# A minibinder against a Bradyrhizobium AAA family ATPase

The target was an AAA family ATPase from Bradyrhizobium, possibly a single domain of it.

Target sequence: MEEFAAADNVRLDEYADRGRRPPAYAAITPAVWKGTQPEQQCWLATGRVPSGDLTIMSGNGGSGKTEVATQLLVNVAAGRPDWLGCVIEPGPALFLSCEEPEHNIRDRVERICRHRCIDPYNLPDLHMVFPDLESTWLVHAGKDGRLSRAPLLNWLEAWIVQHKPSLVVIDNVAAVFDGDAIARRQVRAFLAMLRKTARDHDTAIVLLDHPSVRGMADGSGTANSVDWRNSVRSMLHLSDPEKDDPDARTLTVTKSNYGRTGEKVTLRWEGLTFTTAMAGETSSYRAAADRDIEDLFLRLLDKRNAQGRPVHGKTAKGSAPAEFVLDPEAAGVTAEAFRKGMERLFARGAIRNVETGSPSKRRQHIERVTP

Starting binder: EELDPTGFPPDESRARRRLRRELRERWAAAARRTGGRLSPASRAEFASLFRFLRGSPQSAEELAPRVRAV

The two are predicted to dock like this:
Amino acid sequence: MEEFAAADNVRLDEYADRGRRPPAYAAITPAVWKGTQPEQQCWLATGRVPSGDLTIMSGNGGSGKTEVATQLLVNVAAGRPDWLGCVIEPGPALFLSCEEPEHNIRDRVERICRHRCIDPYNLPDLHMVFPDLESTWLVHAGKDGRLSRAPLLNWLEAWIVQHKPSLVVIDNVAAVFDGDAIARRQVRAFLAMLRKTARDHDTAIVLLDHPSVRGMADGSGTANSVDWRNSVRSMLHLSDPEKDDPDARTLTVTKSNYGRTGEKVTLRWEGLTFTTAMAGETSSYRAAADRDIEDLFLRLLDKRNAQGRPVHGKTAKGSAPAEFVLDPEAAGVTAEAFRKGMERLFARGAIRNVETGSPSKRRQHIERVTP
Amino acid sequence: EELDPTGFPPDESRARRRLRRELRERWAAAARRTGGRLSPASRAEFASLFRFLRGSPQSAEELAPRVRAV
């Protein structure tokens, strides 16, 4: 008799009644908004990648989606204002690279940096991790179809808490999701977890994925099923190479709850990186890169002249391009890029040739033209 | 009152988001004026302000003059 009374310090009706209590919500009316401005979406990359949410970037193998994502990572970490024609927010960035060996990522980072005149060895805000191939899972599906956390997810969340990144890129779904990509419940749980992480830490998460053949055929860029599309508010798709122009790609906003769906940008592979394509014309970003090289040239020129170690503009030993490529400040800029920059500086009269010495021992060197 | 998911009171969180948007507009404008070639010092100041708005104990009110100076 007493066993029922002693065992029920929590009465059954009291226990059951807990789930019936209404939450303590306070409804509001529009009057509470008077005198304030509506909040607007913050972007990691304007129109393409919202801050505080998950974006899926889809693309087949060989499309270049890891290249495009690595360009974003590098520019965010380097404090550059642009990525493929849109404004981006600077800050710490993490690449969770679960697909490719480290040396492939190194090659890609170094090429992007060379093209953008960034010193790859002074990029403290670019963080990369290369988990062991047997340990890339963020989640596992059990026999009952429920997802459980893998150790790498705990590491990722702790890293995000500690470093407060602007951007996390995860390469890719197949490496991190140990579940059934067409199982609605598993897909929703996985994506909701990543979206919550992004929201709670005010970071942008970009998840790389390979679309199914059906998704490619209908142009949706849907990763594996309709459930992937329905479970996120932001999707990008990188097209396959064009048959008639294998260096061209299109990056499309295929879903956006925050901006315009359907926006596109044409990309072109230009030997080192993808750039935004211009119809035979220099873009504003190409012109900015050209001016960066010209400014570097002038800085190195002033340095050499101040040291009494002048350089010349000819194609011989001691030329400015040949000497400047050896300077640590050159940051991987090639001799050809310096030569082209030198030609542009001569063409606009910013530098000139100066002759010195006796008639039998004349030498030429370059000086900056000052007003 | 309760903190929102970012760990700040709701009023502070709203103020930080407004200030971050203002900072972003100034960032975009600076990028356009310079053709993407901001000085290293300017880039560092913008990056520092964005980082502070994400997680610094300094309030939006304390950060606002620095944002408006760039």
């Amino acid at each position: 008799m007493e066993e029922f009374a002693a065992a029920d310090n929590v009465r059954l009706d009291e226990y059951a009644d807990r789930g019936r209590r209404p939450p303590a919500y306070a409804a509001i009316t529009p009057a509470v908004w008077k005198g304030t401005q509506p909040e607007q979406q913050c972007w990691l990359a304007t129109g393409r990648v919202p801050s505080g949410d998950l974006t899926i970037m889809s693309g087949n193998g060989g499309s270049g989606k890891t290249e495009v994502a690595t360009q974003l990572l590098v520019n965010v970490a380097a404090g550059r204002p642009d990525w493929l024609g849109c404004v981006i927010e600077p800050g710490p960035a993490l690449f969770l690279s679960c697909e490719e060996p480290e040396h492939n990522i190194r090659d890609r980072v170094e090429r992007i940096c060379r093209h953008r005149c960034i010193d790859p060895y002074n990029l403290p805000d670019l963080h990369m991790v290369f988990p062991d191939l047997e340990s890339t899972w963020l989640v596992h599906a059990g026999k009952d179809g429920r997802l459980s956390r893998a150790p790498l997810l705990n590491w990722l969340e702790a890293w995000i808490v500690q470093h407060k990144p602007s951007l996390v890129v995860i390469d890719n779904v197949a490496a991190v999701f140990d579940g059934d990509a067409i199982a609605r419940r598993q897909v929703r749980a996985f994506l909701a977890m990543l979206r919550k992480t992004a929201r709670d830490h005010d970071t942008a998460i970009v998840l790389l994925d390979h679309p199914s053949v059906r998704g490619m055929a209908d142009g949706s860029g849907t990763a594996n099923s309709v459930d992937w599309r329905n479970s996120v508010r932001s999707m990008l798709h990188l097209s396959d190479p064009e048959k008639d122009d294998p260096d061209a790609r299109t990056l499309t906003v295929t879903k956006s709850n925050y901006g315009r769906t359907g926006e596109k940008v044409t990309l072109r592979w230009e030997g080192l990186t993808f750039t935004t394509a211009m119809a035979g014309e220099t873009s504003s970003y190409r012109a900015a890169a050209d001016r960066d090289i010209e400014d570097l040239f002038l800085r190195l020129l002033d340095k050499r002249n101040a040291q009494g170690r002048p350089v010349h503009g000819k194609t011989a030993k001691g030329s400015a391009p040949a000497e400047f490529v050896l300077d640590p400040e050159a940051a991987g800029v090639t001799a050809e890029a310096f030569r082209k920059g030198m030609e542009r500086l001569f063409a606009r009269g910013a530098i000139r040739n100066v002759e010195t010495g006796s008639p039998s021992k004349r030498r030429q060197h370059i000086e900056r033209v000052t007003p | 009152e309760e903190l929102d998911p970012t760990g700040f009171p709701p009023d502070e969180s709203r103020a930080r988001r407004r200030l971050r948007r203002e900072l972003r507009e100034r960032w975009a404008a600076a990028a356009r004026r310079t053709g993407g070639r901001l000085s290293p010092a300017s880039r560092a100041e913008f990056a520092s302000l964005f980082r502070f708005l994400r997680g610094s104990p300094q309030s939006a009110e304390e950060l606002a003059p620095r944002v408006r100076a760039v």

All structures and binding effects described here were computed, and only experiments could confirm them.

## The binder's helices and the loop between them

The first variant carried E25→R in helix 1, where the glutamate had no consistent contact with the target. It underperformed the starting design in silico. The arginine found no partner either, while binder R24 lost its packing against target V87, and binder R37 against target A288. The charge reversal may have unsettled an already arginine-rich helix.

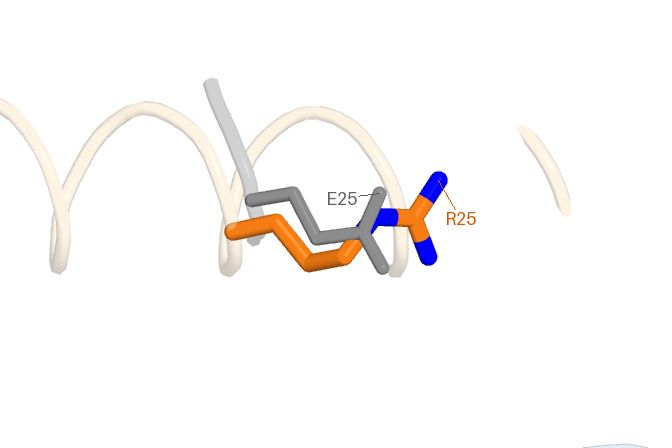
E25→R, with the old side chain in gray and the new in orange; target residues, blue in close-ups, were too distant to draw here. Only one of the repeated predictions is pictured each time, with dashes for its possible hydrogen bonds; some don't hold up in repeat predictions, and the text doesn't count them.

In helix 2, R43→K replaced an arginine lying near the like charge of target R80. The substitution was predicted to be harmful. Lysine left that potential repulsion in place, and binder A47 slipped off target P90, so the change seemed to cost packing without relieving anything.

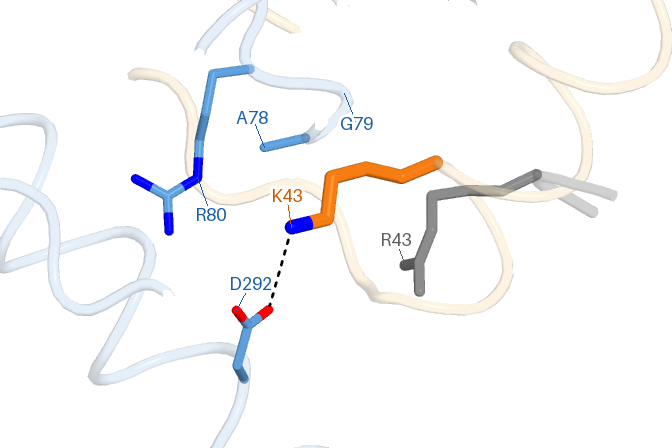
R43→K beside target A78, G79, R80 and D292.

L38→I altered a leucine in the connecting loop that only grazed target P81. It was predicted to be harmless but no improvement, and the starting design remained the running best. Isoleucine settled against P81, and binder R54 reached target P165, but these additions apparently counted for little.

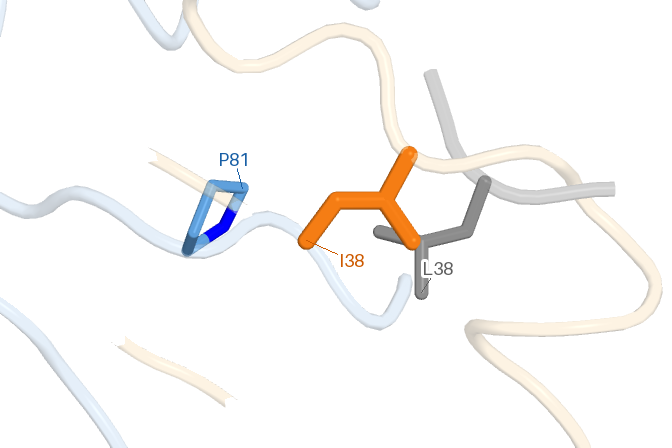
L38→I next to target P81.

R18→Q removed a helix 1 charge that had been in marginal contact with target T36 and Q37. This variant was expected to be a stronger binder and became the running best. The glutamine had no stable partner, but the binder shifted: its R43 packed against target R80 and its R54 against target K164, while its R37 left target A288 and the like-charged R291. The benefit may have come from this repositioning or from thinning the helix's crowded positive charge.

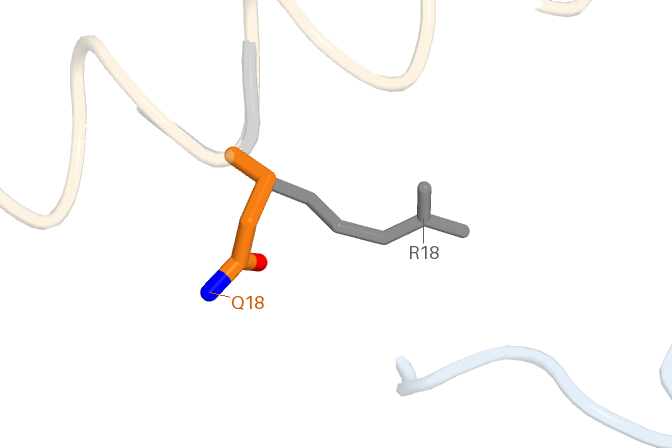
R18→Q, with the old binder laid onto the new pose and no target residue close enough to draw.

With Q18 in place, R33→S shortened a residue late in helix 1 that had brushed target D292, I293, L296 and V333. Predicted binding stayed about the same, and the serine was not kept. It made no lasting contact, although the pose moved and binder R21 met target E39. The arginine's glancing contacts were probably dispensable.

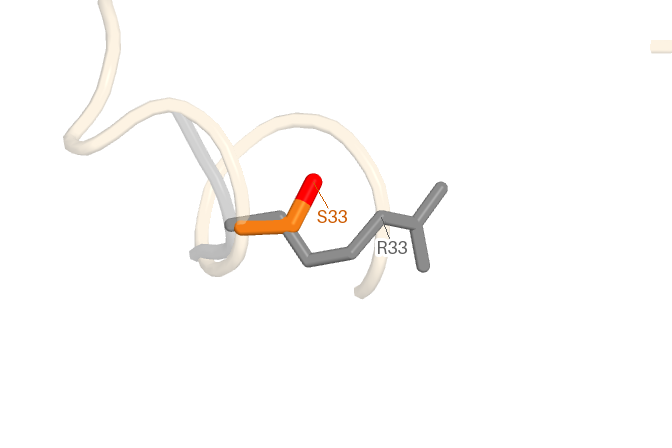
R33→S, with the old binder superimposed on the new pose and no target residue within drawing distance.

R37→G/P40→S changed the connecting loop and the start of helix 2, where neither old residue held a steady contact in the running best. The pair was expected to enhance affinity, and both substitutions were carried forward. In a shifted pose, the backbone of G37 hydrogen-bonded to target R291, and S40 lay at the edge of target D292 and D295. Binder R14 gained a salt bridge to target E39, while binder R51 lost its bridge to target D125. A more flexible backbone may have let the loop fit better, though this variant alone could not apportion the credit.

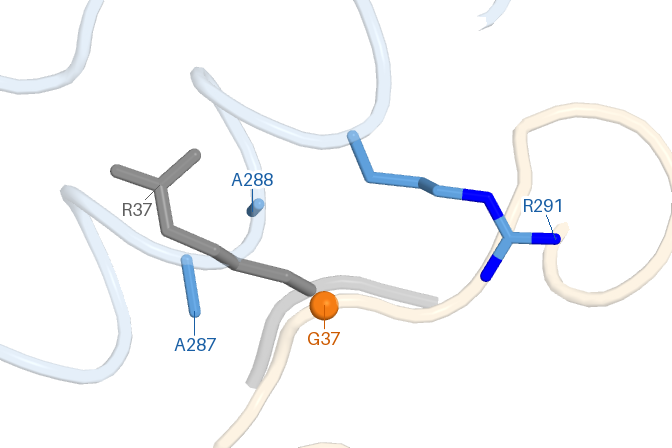
R37→G near target A287, A288 and R291, with the old binder laid onto the new pose.

G37→R then restored the arginine while keeping S40, replacing the glycine whose backbone bonded to target R291. The variant was predicted to bind worse, so G37 stayed. Arginine preserved the backbone bond, packed against target A287 and formed a salt bridge with target E294, but it also approached target R344 and R348. Repulsion there, or lost backbone freedom, plausibly outweighed the new contacts. This reversal indicated that glycine itself mattered, at least alongside S40.

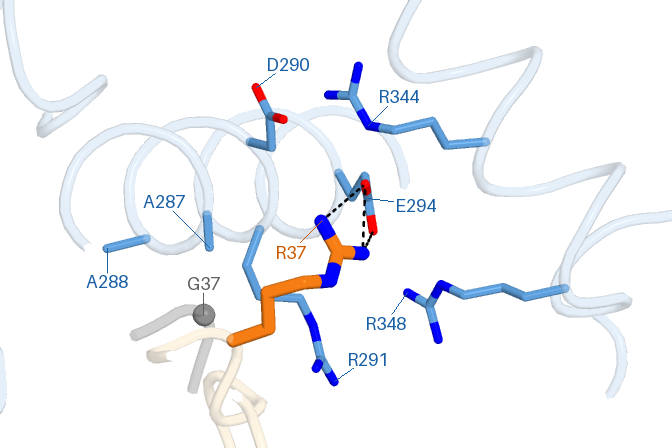
G37→R among target A287, R291, E294, R344 and R348.

## Around target V87 and the helix bearing D295

R24→F replaced a well-connected helix 1 residue. On the target, the arginine had hydrogen-bonded to T46 and the backbones of W43 and V87, packed against W43, V87 and I88, and formed a salt bridge with E89. The variant outperformed the running best in silico and took its place. Phenylalanine gave up those polar bonds and lay against target V87, I88 and E89, while binder R21 gained a hydrogen bond to the backbone of target Q41. An aromatic ring probably suited this partly nonpolar patch because it could cover the surface without the cost of stripping water from a charge.

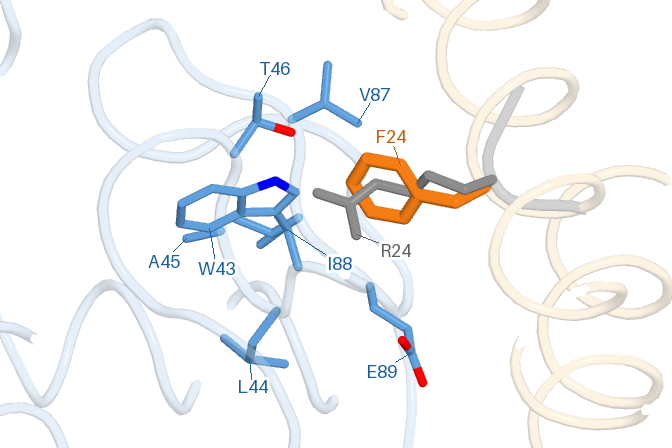
R24→F with target W43, T46, V87, I88 and E89.

S40→V removed a hydroxyl that by now hydrogen-bonded to target D292 and D295. The substitution was predicted to be neutral, and serine was retained. Valine packed against D295 and kept a backbone hydrogen bond to it, suggesting that the hydroxyl was not essential or that packing made up for its loss.

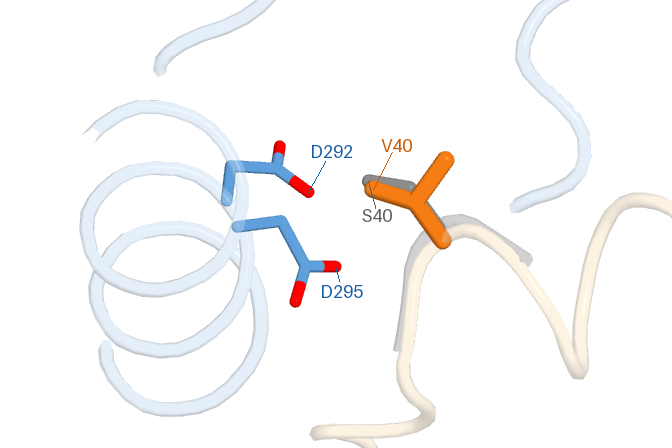
S40→V facing target D292 and D295.

A28→F/L38→E enlarged a helix 1 alanine resting on target V87 and put a charge on a loop residue that skimmed target P81 and R291. The combination was expected to reduce affinity and was dropped. Neither new side chain reached additional partners, and binder W27 lost its packing against target R80. Crowding by the ring or loss of the leucine's nonpolar support could have been responsible, but the two effects were not separated.

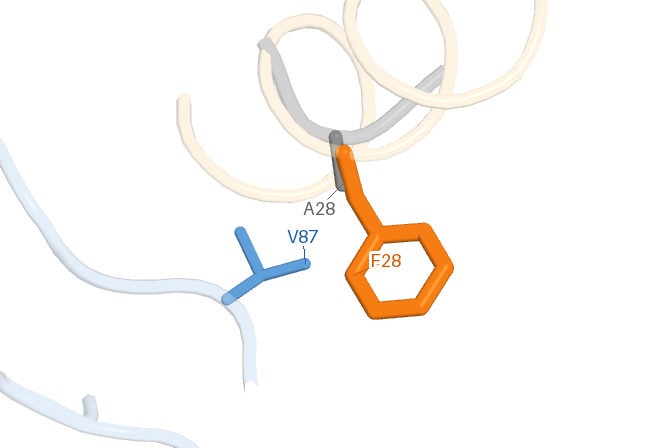
A28→F against target V87.

## Helix 1 near target Q40, the binder's loops and helix 2

R21→K exchanged an arginine that packed against target Q40 and C42 and bonded to the backbone of target Q41. The variant performed like the running best in silico and was not adopted. Lysine lacked the hydrogen bond but lay along the same stretch, and binder R14 regained its salt bridge to target E39. Either long, positive side chain seemed adequate here.

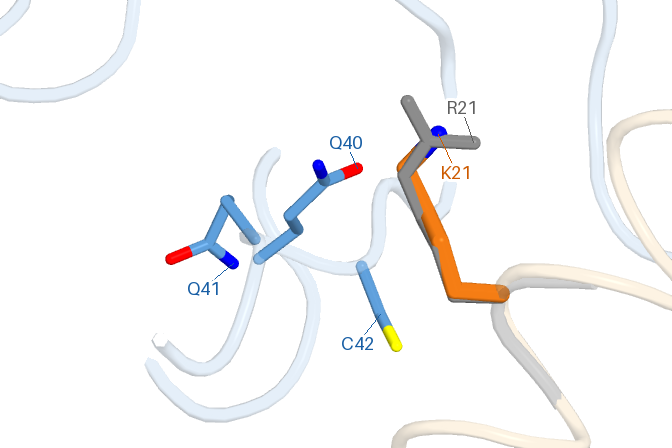
R21→K alongside target Q40, Q41 and C42.

In the connecting loop, G36→V added a branched side chain where glycine had lightly touched target S284, A287 and A288. This variant was expected to be a weaker binder. Valine merely grazed target R291, and hydrogen bonds disappeared between binder S40 and target D292 and between binder R21 and target Q41. Glycine can adopt backbone angles that are unfavorable for valine, so the loop may have been distorted.

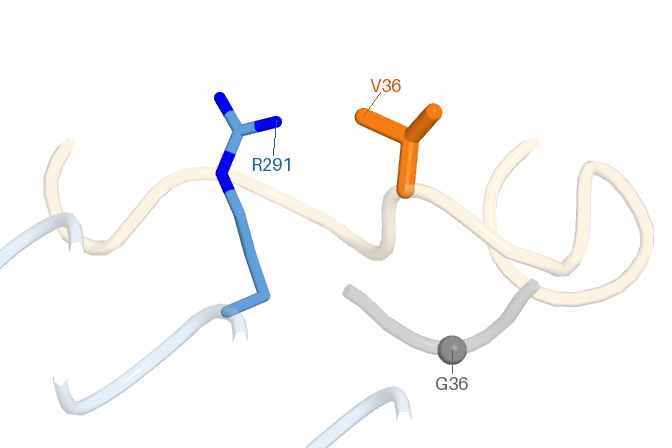
G36→V near target R291, with the old binder overlaid on the new pose.

P5→G changed a proline in the N-terminal loop that rested on target D200. It was predicted to make little difference, so proline stayed. The glycine backbone hydrogen-bonded to target H201 and the backbone of D200, which binder T6 also engaged. Those bonds may only have offset the lost packing and rigidity.

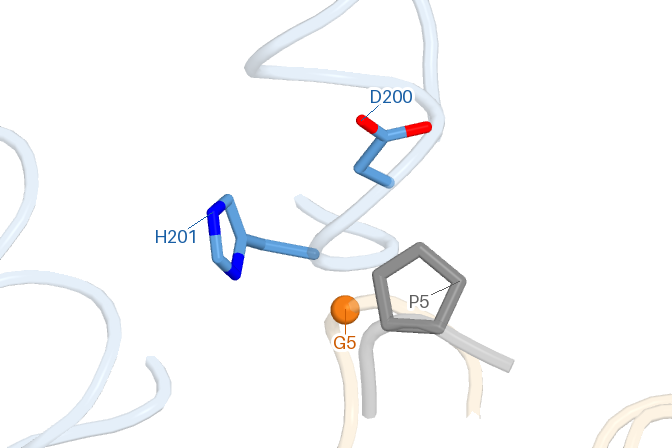
P5→G beside target D200 and H201.

A47→T enlarged a helix 2 residue in faint contact with target P90. Expected affinity was essentially unchanged, and alanine was kept. Threonine only skirted target G79, P90 and D125, probably too loosely to matter.

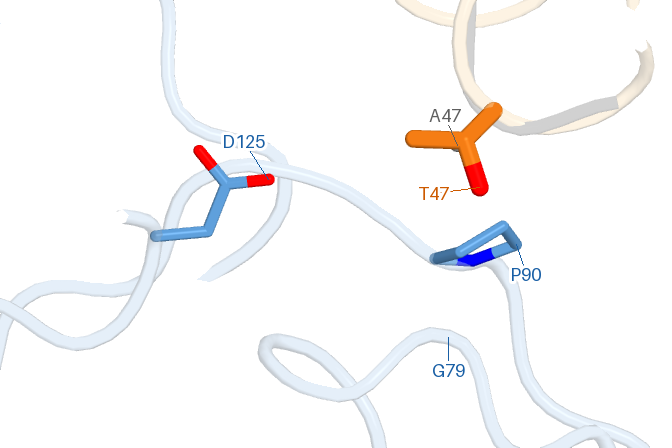
A47→T near target G79, P90 and D125.

R21→Q/F50→I altered both helices, replacing the arginine along target Q40 to C42 and a phenylalanine lying against target E89 and P90. The variant underperformed the running best in silico. Q21 retained only C42, whereas I50 still touched E89 and P90. Among other rearrangements, binder R20 came off target C42 and binder W27 off target R80. Lost reach or charge at position 21, or lost aromatic surface at position 50, could explain the result, but neither substitution was tested alone.

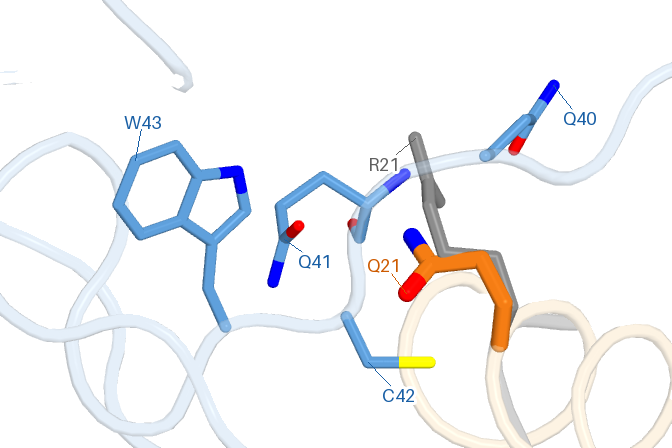
R21→Q with target Q40, Q41, C42 and W43.

## The interface as a whole

The best design overall carried R18→Q/R24→F/R37→G/P40→S. It was predicted to bind far better than the starting design, and its interface was modelled with confidence.

Final binder: EELDPTGFPPDESRARRQLRRELFERWAAAARRTGGGLSSASRAEFASLFRFLRGSPQSAEELAPRVRAV

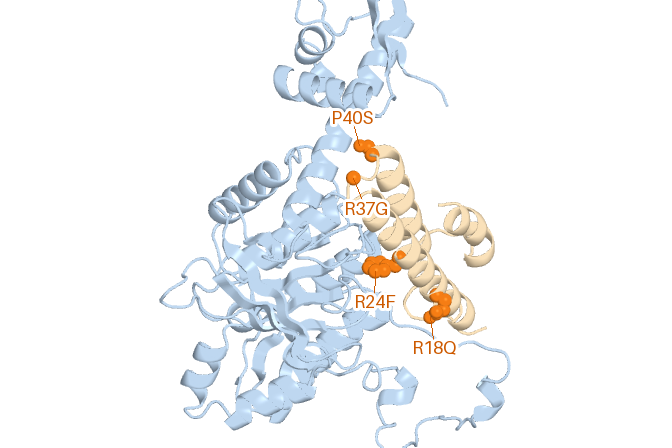
The final complex, with the target in pale blue, the binder in pale orange and side chains that differ from the start as orange spheres.

The predictions favored a nonpolar center, with binder F24, W27 and F50 covering the target loops around P81 and V87 to P90, flanked by small binder residues at 28 and 31. Of these, only the aromatic ring at 24 was supported by a substitution made alone. Long, positive side chains surrounded this center in the model: binder R17 paired with target E39, binder R20 with target E89 and D202, binder R51 with target D125, and binder R54 with target E89. Arginine and lysine served about equally at binder position 21, while glutamine was preferred to arginine at 18.

Against the target helix bearing R291, D292 and D295, the predictions favored glycines at binder positions 36 and 37 and accepted serine or valine at 40, with the backbone at 37 and 40 supplying hydrogen bonds. They argued against valine at 36, arginine at 25 or 37, lysine at 43, and the pairs A28→F/L38→E and R21→Q/F50→I. Extra contacts at the margins were not enough by themselves to raise predicted affinity.